Engineer: What is the target?

Analyst: A DUF488 domain-containing protein from Microbacterium, possibly just one domain of it. The site spans a helix, the adjoining loop and strand, and their neighbours.

Engineer: The target sequence is: MIGIGYEGLSGDQLVASLKAEGIEVLVDVRLTPLSRKPGLSKRALSAALTAAGIRYVHDRRLGNPKENRSAYADAASEDGVAARARYRELISGGEGADAVRELAALAEEHAVAVLCFEADQTHCHREQVIAAVKEVVTSVLV

The starting antibody Fv, numbered sequentially along each chain, is: VH: EVQLQQSGTVLARPGASVKMSCEASGYTSTGYEIHWVKQRPGQGLEWIGAIVPKYGRASYIQKFKGKAKLTAVTSTTSVYMELSSLTNEDSAVYYCTLTEVYPIEIYWGQGTLVTVSA VL: EIVLTQSPVTLSVTPGDSVSLSCRASRDIDDDLHWFQQTSHESPRLLIKYADELASGIPSRFSGSGSGTDFTLSINSVETEDFGMYFCQQNAGLVDTFGGGTKLEIK

The predicted pose of the binder on its target:
């Protein structure tokens, strides 16, 4: 399972990258899957991926609340650490934990990519989604 | 105009297999799927699976994994569904649909009646 | 797999009444919910797409609302041709599912 951000990419470049990586399923973890870039809002992206043979799934349960996003720019700051802790808590229980388990099961059967905006994965909550999935897979192997 | 033509009525014995077809015409979009839906008499709709004909990639709801098999012929607009190990519970009308993903449009075939009797 | 629960199972009304049909998803599916009508033994037809968009050729007495987990199909002033089955479908997950259906019947 890999992460991908569309910052600096067109819709066509994103699709080409996913095909080059052999991705079968794109999981969109944006809370609100809208973009001013052509082809990168939910419905248009889904159509482009279907035409390329890639399944699109949007899971709003894995979204990062708007007020929690700006601090991700500096991972080492007190605000950046706190924001990441808040998001980790959100996906550790309830619907977030359910979504992580479902994503882990999906990644066992398919080549999955996790999508959000930021090109740098360390600046996006998708890094934490990937880490949480890895923890689930590791615990199941016990 | 999009049209879906499905194969004719099937009478089958328990334990047999049946293969039915769905042929799409009047469609030129690159972003479409063919879906299959089961409806037993007086019952609701059950989604079986979908295939992207260009790539032959199929997905199935868990209940129909191992029961249904979807295939497509890349040189035509034909999609097939094979049902195996038939039982009386498989007696139903089977619809295919052509689904454009965005903007969504959904076109239904006329259905194929399958009757399984001893 | 995402479960769609439709209610009521049966709704008996007189032509001219206004009604609402419910579809509830087992998890947040945003607006990836579609409504179908099946009258008599014919193939279903699309009524509402993406929770609230009227499909082509569908009369304006039909409308849809909702997002997330709770969705409603409304029929303003039911006509005799409206009696039949109504199904919701989601395409948010890896696989699609249908609700169990609501039968709209004449009182």
């Amino acid at each position: 399972m890999i992460g991908i951000g569309y910052e600096g990419l067109s819709g066509d470049q994103l699709v080409a990258s996913l095909k080059a990586e052999g991705i079968e399923v794109l999981v969109d973890v944006r809370l609100t899957p809208l973009s001013r870039k052509p082809g990168l809002s939910k419905r248009a992206l889904s159509a482009a991926l279907t035409a390329a043979g890639i399944r699109y799934v949007h899971d709003r349960r894995l979204g990062n609340p708007k007020e929690n996003r700006s601090a991700y720019a500096d991972a080492a700051s007190e605000d950046g650490v706190a924001a990441r802790a808040r998001y980790r808590e959100l996906i550790s229980g309830g619907e977030g934990a359910d979504a992580v388990r479902e994503l882990a099961a999906l990644a066992e059967e398919h080549a999955v990519a996790v999508l959000c905006f930021e090109a740098d994965q360390t600046h996006c909550h998708r890094e934490q989604v990937i880490a949480a999935v890895k923890e689930v897979v590791t615990s199941v192997l016990v | 105009e999009v049209q879906l033509q499905q194969s004719g009525t099937v009478l089958a014995r328990p334990g047999a297999s049946v293969k039915m077809s769905c042929e799409a015409s009047g469609y030129t979009s690159t972003g479409y799927e063919i879906h299959w839906v089961k409806q037993r008499p007086g019952q609701g709709l059950e989604w079986i699976g979908a295939i992207v004909p260009k790539y032959g990639r199929a997905s199935y709801i868990q209940k129909f994994k191992g029961k249904a098999k979807l295939t497509a012929v890349t040189s035509t607009t034909s999609v097939y569904m094979e049902l195996s190990s038939l039982t009386n519970e498989d007696s139903a009308v089977y619809y295919c649909t052509l689904t454009e993903v965005y903007p969504i449009e959904i076109y239904w075939g006329q259905g194929t009646l399958v009757t399984v009797s001893a | 797999e995402i479960v769609l629960t439709q209610s009521p199972v049966t709704l008996s009304v007189t032509p001219g009444d206004s009604v609402s049909l419910s579809c509830r998803a087992s998890r947040d599916i945003d607006d990836d919910l579609h409504w179908f009508q099946q009258t008599s033994h014919e193939s279903p037809r699309l009524l509402i797409k993406y929770a609230d968009e009227l499909a082509s050729g569908i009369p304006s007495r039909f409308s849809g609302s909702g997002s997330g987990t709770d969705f409603t199909l409304s029929i303003n002033s039911v006509e005799t041709e409206d009696f039949g089955m109504y199904f919701c479908q989601q395409n948010a997950g890896l696989v699609d599912t249908f609700g169990g259906g609501t039968k709209l019947e004449i009182k």

Analyst: All structures and outcomes here are computed, with no experiment behind them. Residues marked heavy or light are the antibody's; the others are the target's.

Engineer: Round one combines heavy Glu33Asp with light Asp31Phe, Asp32Ser and Tyr50His. What do those positions touch?

Analyst: Heavy Glu33 rests on Thr50. Both light aspartates pair with Lys42, and light Asp31 and Tyr50 engage Arg43. The set is expected to hurt badly. No reliable pose emerges, perhaps because two acids facing a positive patch disappear together.

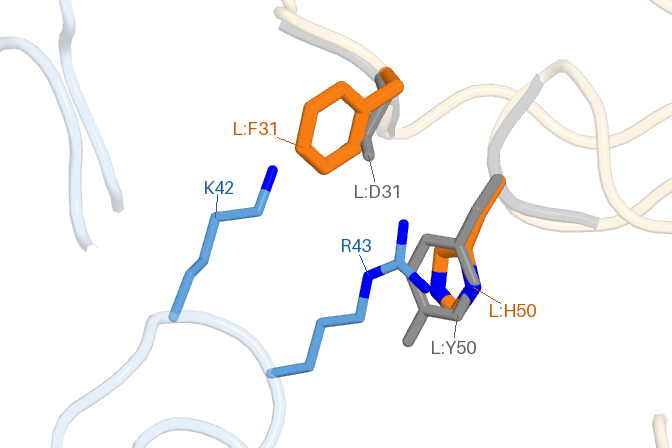
Light Asp31Phe and Tyr50His overlaid on the earlier pose near Lys42 and Arg43, with old side chains gray, new ones orange and target residues blue. Throughout, dashed lines are the polar contacts of just the one model drawn; the discussion ignores those that don't recur across predictions.

Engineer: What about heavy Glu33Tyr and Arg57Leu with light Gly93Glu and Leu94Glu?

Analyst: Heavy Glu33 touches Thr50, and heavy Arg57 hydrogen-bonds to Gly53's backbone. Both light residues bond to Arg55 through their backbones, with light Leu94 also against Leu106. Affinity is expected to fall sharply. Again the pose is uncertain; putting charge against a hydrophobic spot is one possible cause.

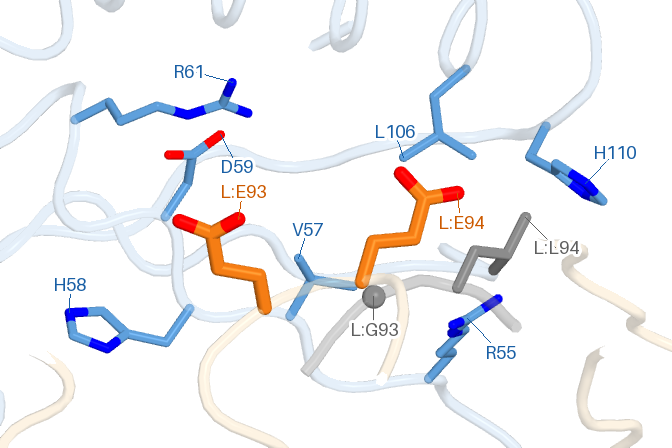
Light Leu94Glu and Gly93Glu near Arg55, Val57 and Leu106.

Engineer: And heavy Tyr32Asp with Tyr55Leu?

Analyst: Heavy Tyr32 grazes Thr50, while heavy Tyr55 covers Ala51 through Gly53 and bonds to Ala51's backbone. These swaps are expected to hurt. Heavy Asp32 makes no lasting contact, heavy Leu55 keeps only Ala52, and heavy Val101 loses Ser46 and Thr50, suggesting a looser hold on the helix.

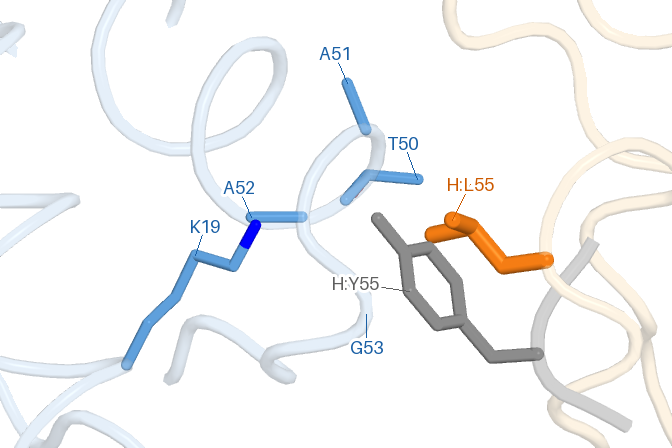
Heavy Tyr55Leu beside Ala51, Ala52 and Gly53.

Engineer: Round four pairs heavy Gly31Ala with light Leu94Val.

Analyst: Heavy Gly31 skims Thr50 and Ala51; light Leu94 contacts Arg55 and Leu106. The pair is expected to enhance affinity and becomes the working design. Heavy Ala31 meets Ala47, and light Val94 sits against Val57 and Leu106. Either nonpolar contact could account for the gain.

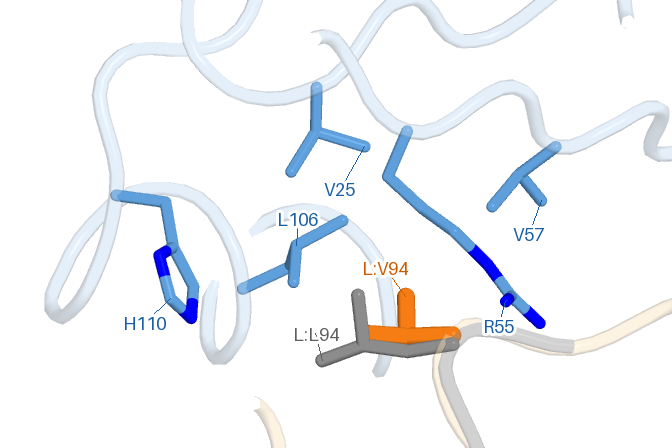
Light Leu94Val near Arg55, Val57 and Leu106.

Engineer: How do heavy Glu33Asn and light Arg27Tyr fare?

Analyst: Heavy Glu33 now pairs with Arg55 besides touching Thr50, and light Arg27 lies against the like-charged Arg61. A large drop in affinity is expected. Light Tyr27 contacts Arg60, Arg61 and Glu95, but heavy Asn33 loses the salt bridge and the pose shifts. That displacement may outweigh relieving the repulsion.

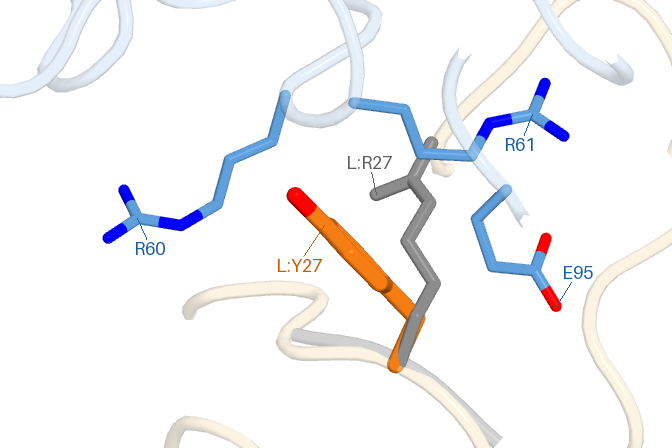
Light Arg27Tyr near Arg60, Arg61 and Glu95, with the old binder overlaid on the new pose.

Engineer: Round six brings heavy Val52Ile, Arg57Asn and Tyr102Leu, plus light Val94Leu.

Analyst: Heavy Val52 hardly reaches Thr50, heavy Arg57 contacts Glu24 and Gly53, and heavy Tyr102 lies on Arg43 and Ala44. Light Val94 touches Arg55, Val57 and Leu106. This is expected to help, and all four carry forward. Heavy Ile52 fits against Thr50, Gly53 and Arg55; heavy Asn57 adds a backbone bond to Arg55; heavy Leu102 gains Ala47; light Leu94 reaches Val25. Fuller packing plausibly offsets light Asp96's lost salt bridge to Arg55.

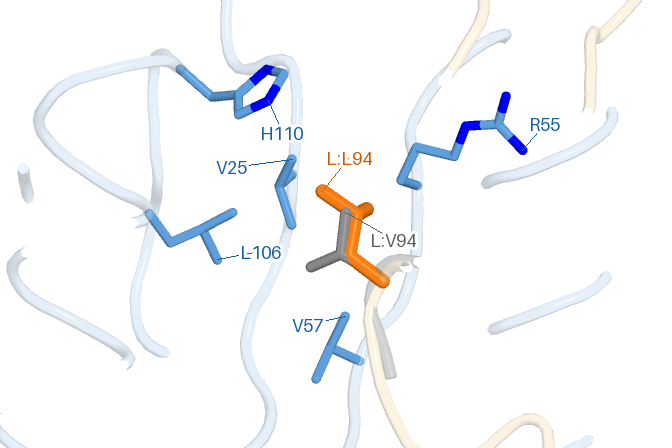
Light Val94Leu among Val25, Arg55, Val57 and Leu106.

Engineer: What of heavy Val101Leu with light Asp31Leu?

Analyst: Heavy Val101 sits on Ser46, Ala47 and Thr50, and light Asp31 bridges Lys42 and Arg43. Little change is expected, so the working design stands. Heavy Leu101 keeps Ala47 and Thr50, while light Leu31 loses steady contact. Neighbouring acids may make that aspartate dispensable.

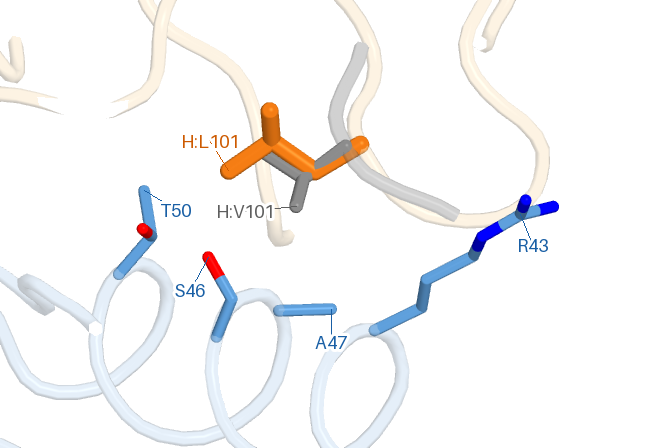
Heavy Val101Leu beside Ser46, Ala47 and Thr50.

Engineer: Round eight takes heavy Tyr55Leu with light Tyr50Asp.

Analyst: Heavy Tyr55 still covers Ala51 through Gly53, and light Tyr50 leans on Arg43. Together they are expected to reduce affinity greatly. Heavy Leu55 touches only Gly53, and light Asp50 pairs with Arg43. The new salt bridge apparently cannot repay the lost packing and hydrogen bond.

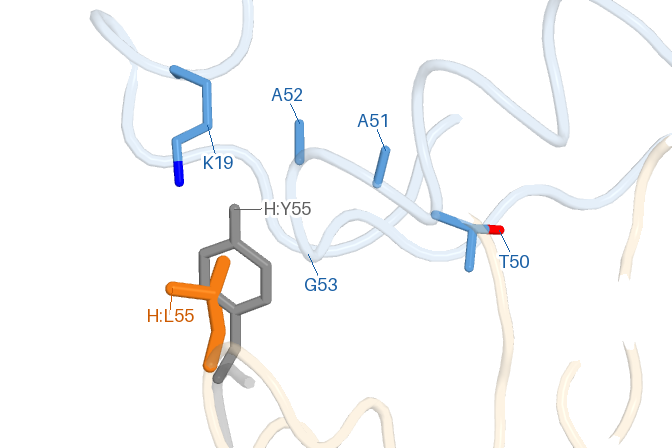
Heavy Tyr55Leu near Ala51, Ala52 and Gly53.

Engineer: Suppose heavy Ile52Val and Asn57Arg restore the original residues?

Analyst: Heavy Ile52 contacts Thr50, Gly53 and Arg55, and heavy Asn57 bonds to the latter two. Reverting is expected to hurt. Heavy Val52 only brushes Thr50, and heavy Arg57 trades the Arg55 bond for contact with Glu24. This pair probably contributed to round six's gain.

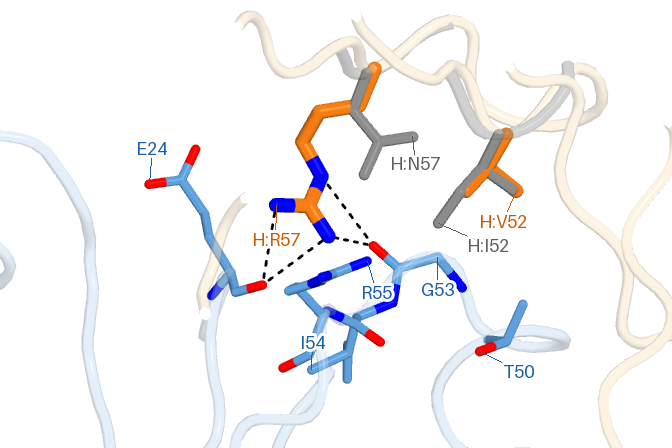
Heavy Asn57Arg and Ile52Val near Glu24, Thr50, Gly53 and Arg55.

Engineer: And heavy Tyr32Ile, Asn57Arg and Leu102Tyr with light Asp30Ser?

Analyst: Heavy Tyr32 grazes Thr50, heavy Asn57 holds Gly53 and Arg55, and heavy Leu102 covers Arg43, Ala44 and Ala47. Light Asp30 bridges Lys42 and Arg60. Predicted affinity stays level. Heavy Ile32 remains marginal, heavy Arg57 keeps Gly53, heavy Tyr102 drops Ala47, and light Ser30 forfeits both bridges. Tolerance of arginine here suggests that losing heavy Ile52 drove round nine's decline.

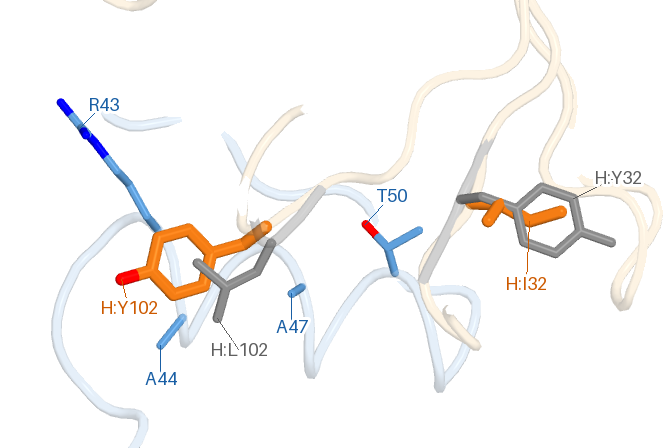
Heavy Leu102Tyr and Tyr32Ile near Arg43, Ala44, Ala47 and Thr50.

Engineer: Round eleven has heavy Glu33Ala, Asn57Arg, Leu102Asp and Ile104Leu.

Analyst: Heavy Glu33 pairs with Arg55, heavy Asn57 and Leu102 sit as before, and heavy Ile104 makes no steady contact. The expected effect is neutral. Heavy Ala33 and Leu104 stay clear of the target, heavy Asp102 keeps only Arg43, and heavy Arg57 pairs with Glu24, possibly offsetting the losses.

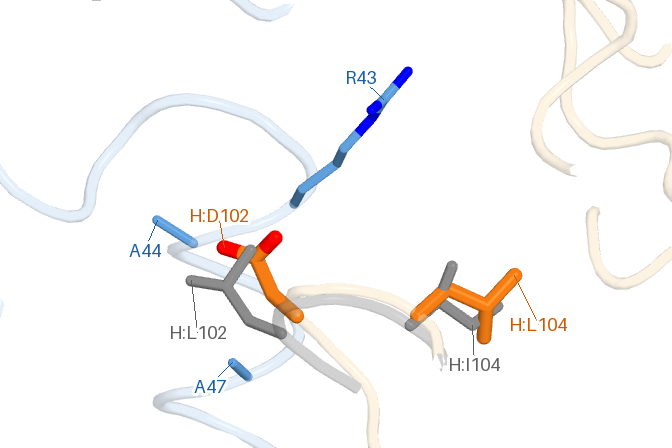
Heavy Leu102Asp and Ile104Leu, with Arg43, Ala44 and Ala47.

Engineer: What happens with heavy Tyr55Phe and Leu102Tyr?

Analyst: Heavy Tyr55 bonds to Ala51's backbone, and heavy Leu102 lies along the helix from Arg43 to Ala47. They are expected to make little difference. Heavy Phe55 still covers Ala51 through Gly53 without that bond, and heavy Tyr102 retains Arg43 and Ala44. The ring seems sufficient without its hydroxyl.

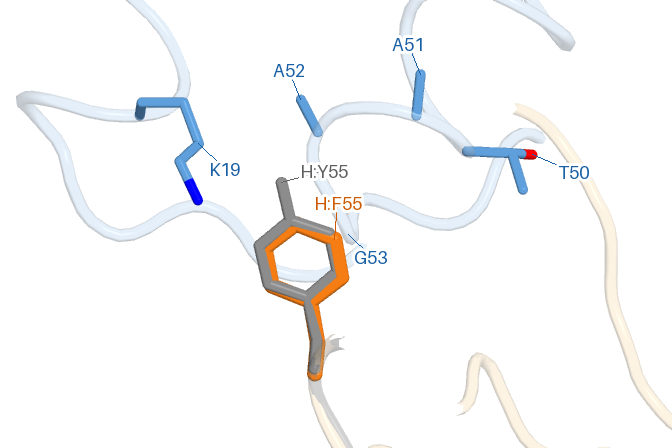
Heavy Tyr55Phe beside Ala51, Ala52 and Gly53.

Engineer: And heavy Glu33Gln with Tyr55Asn?

Analyst: These replace the Arg55 salt bridge and the ring over Ala51 through Gly53. The swaps are expected to help, giving a new working design. Heavy Gln33 only skims Thr50 and Arg55, but heavy Asn55 bonds to Gly53's backbone. Heavy Lys54 and Asn57 gain bonds to the backbones of Ala51 and Glu24, and heavy Ile52 reaches Ile54. A small polar residue may let this loop settle closer, with bonds leucine cannot supply.

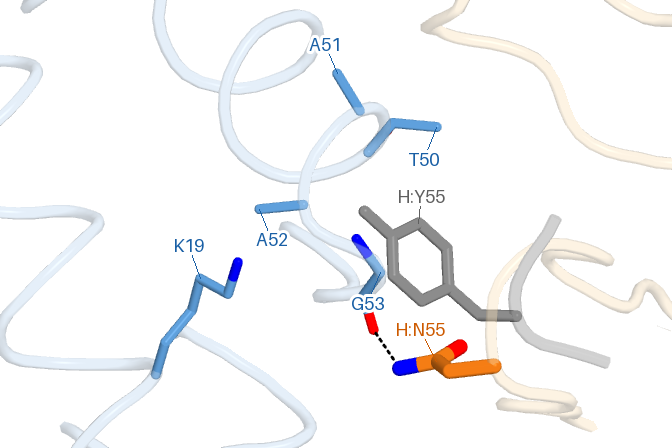
Heavy Tyr55Asn near Ala51, Ala52 and Gly53.

Engineer: Round fourteen combines heavy Leu102Arg and light Asp28Arg.

Analyst: Heavy Leu102 touches Arg43, Ala44 and Ala47; light Asp28 pairs with Arg60. No real change is expected. Heavy Arg102 keeps both alanines, while light Arg28 faces Arg60's like charge. The contacts do not explain why this costs so little.

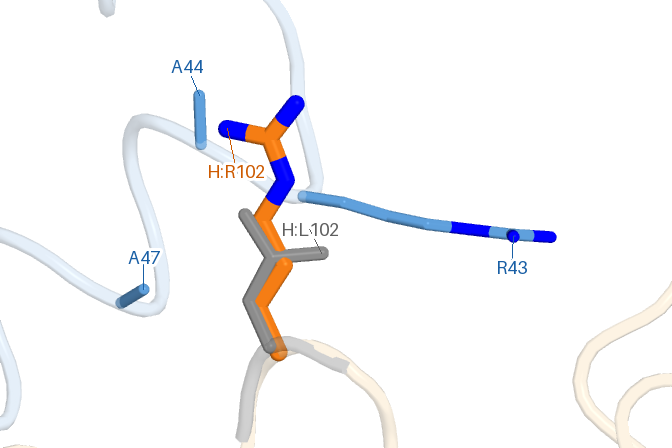
Heavy Leu102Arg near Arg43, Ala44 and Ala47.

Engineer: How about heavy Asn57Lys with light Asp31Phe?

Analyst: Heavy Asn57 bonds to Glu24, Gly53 and Arg55, and light Asp31 pairs with Arg43. Expect a steep loss of affinity. Heavy Lys57 has only a salt bridge to Glu24, and light Phe31 finds no steady partner. The broken network may matter, but arginine was tolerated there earlier, and light Phe31 also featured in round one, so blame is uncertain.

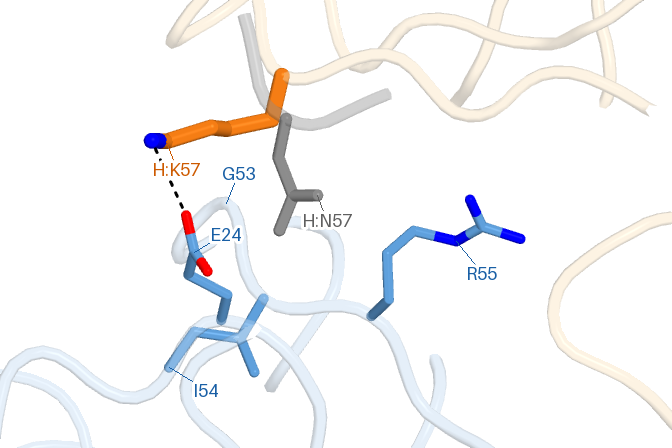
Heavy Asn57Lys near Glu24, Gly53, Ile54 and Arg55.

Engineer: And heavy Thr30Asp with Gln33Glu?

Analyst: Both old residues graze Thr50, with heavy Thr30 also near Ala51 and heavy Gln33 near Arg55. Affinity is expected to hold steady. Heavy Asp30 stays peripheral; heavy Glu33 regains the Arg55 bridge as heavy Asn57 loses its bond there. That points to heavy Asn55 as the likelier source of round thirteen's gain.

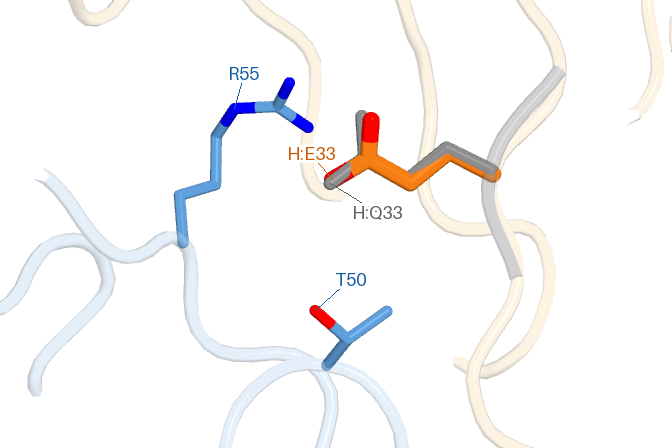
Heavy Gln33Glu beside Thr50 and Arg55.

Engineer: What do heavy Ser59Glu and Val101Asp do?

Analyst: Heavy Ser59 bonds to Arg55, and heavy Val101 covers Ser46, Ala47 and Thr50. They are expected to reduce affinity. Heavy Glu59 bonds to His110 but approaches the like-charged Glu109, and heavy Asp101 keeps only Ala47. Repulsion or lost nonpolar packing could be responsible.

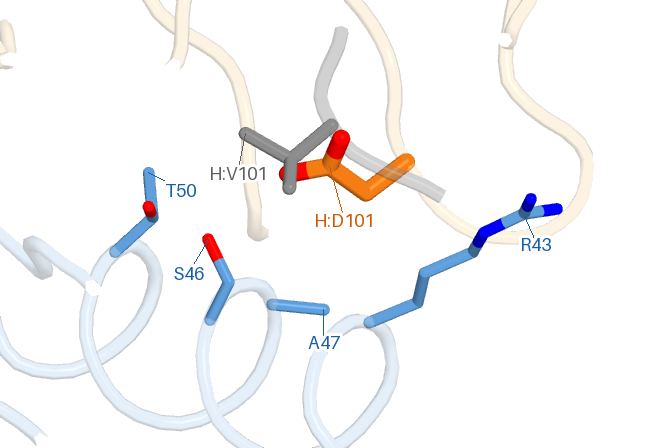
Heavy Val101Asp near Ser46, Ala47 and Thr50.

Engineer: Which design comes out best?

Analyst: Round thirteen's, which is expected to bind far better than the start and has a confidently modelled interface. It carries heavy Gly31Ala, Glu33Gln, Val52Ile, Tyr55Asn, Arg57Asn and Tyr102Leu, with the light chain back to its original sequence.

Its sequence is: VH: EVQLQQSGTVLARPGASVKMSCEASGYTSTAYQIHWVKQRPGQGLEWIGAIIPKNGNASYIQKFKGKAKLTAVTSTTSVYMELSSLTNEDSAVYYCTLTEVLPIEIYWGQGTLVTVSA VL: EIVLTQSPVTLSVTPGDSVSLSCRASRDIDDDLHWFQQTSHESPRLLIKYADELASGIPSRFSGSGSGTDFTLSINSVETEDFGMYFCQQNAGLVDTFGGGTKLEIK

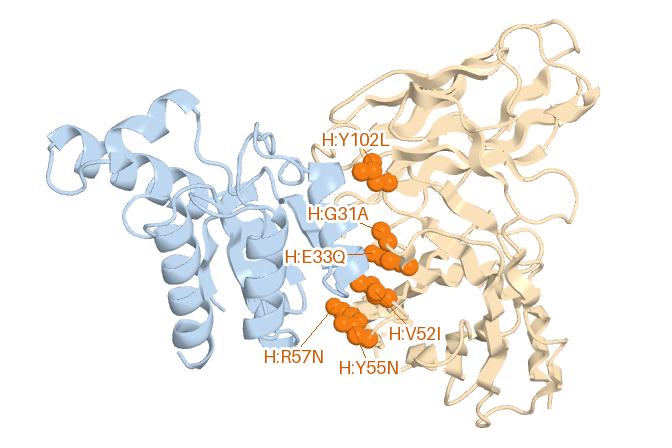
The final complex, target pale blue and binder pale orange, with side chains that differ from the start as orange spheres.

Engineer: So what does this target want?

Analyst: The predictions favor a close fit from Thr50 to Arg55: isoleucine at heavy 52 for packing, asparagines at heavy 55 and 57 for backbone bonds, and serine at heavy 59 beside Arg55. They favor nonpolar residues at heavy 31 and 101 against the helix, and at light 94 against Val57 and Leu106. Light Asp32, Tyr50 and Glu53 complement Lys42 and Arg43, while heavy 102 accepts varied chemistry.

Judging from combined swaps, avoid shrinking heavy 52, leucine at heavy 55, lysine at heavy 57, phenylalanine at light 31, acids at heavy 59 and 101 or light 50 and 94, and removing light Asp31 and Asp32 together.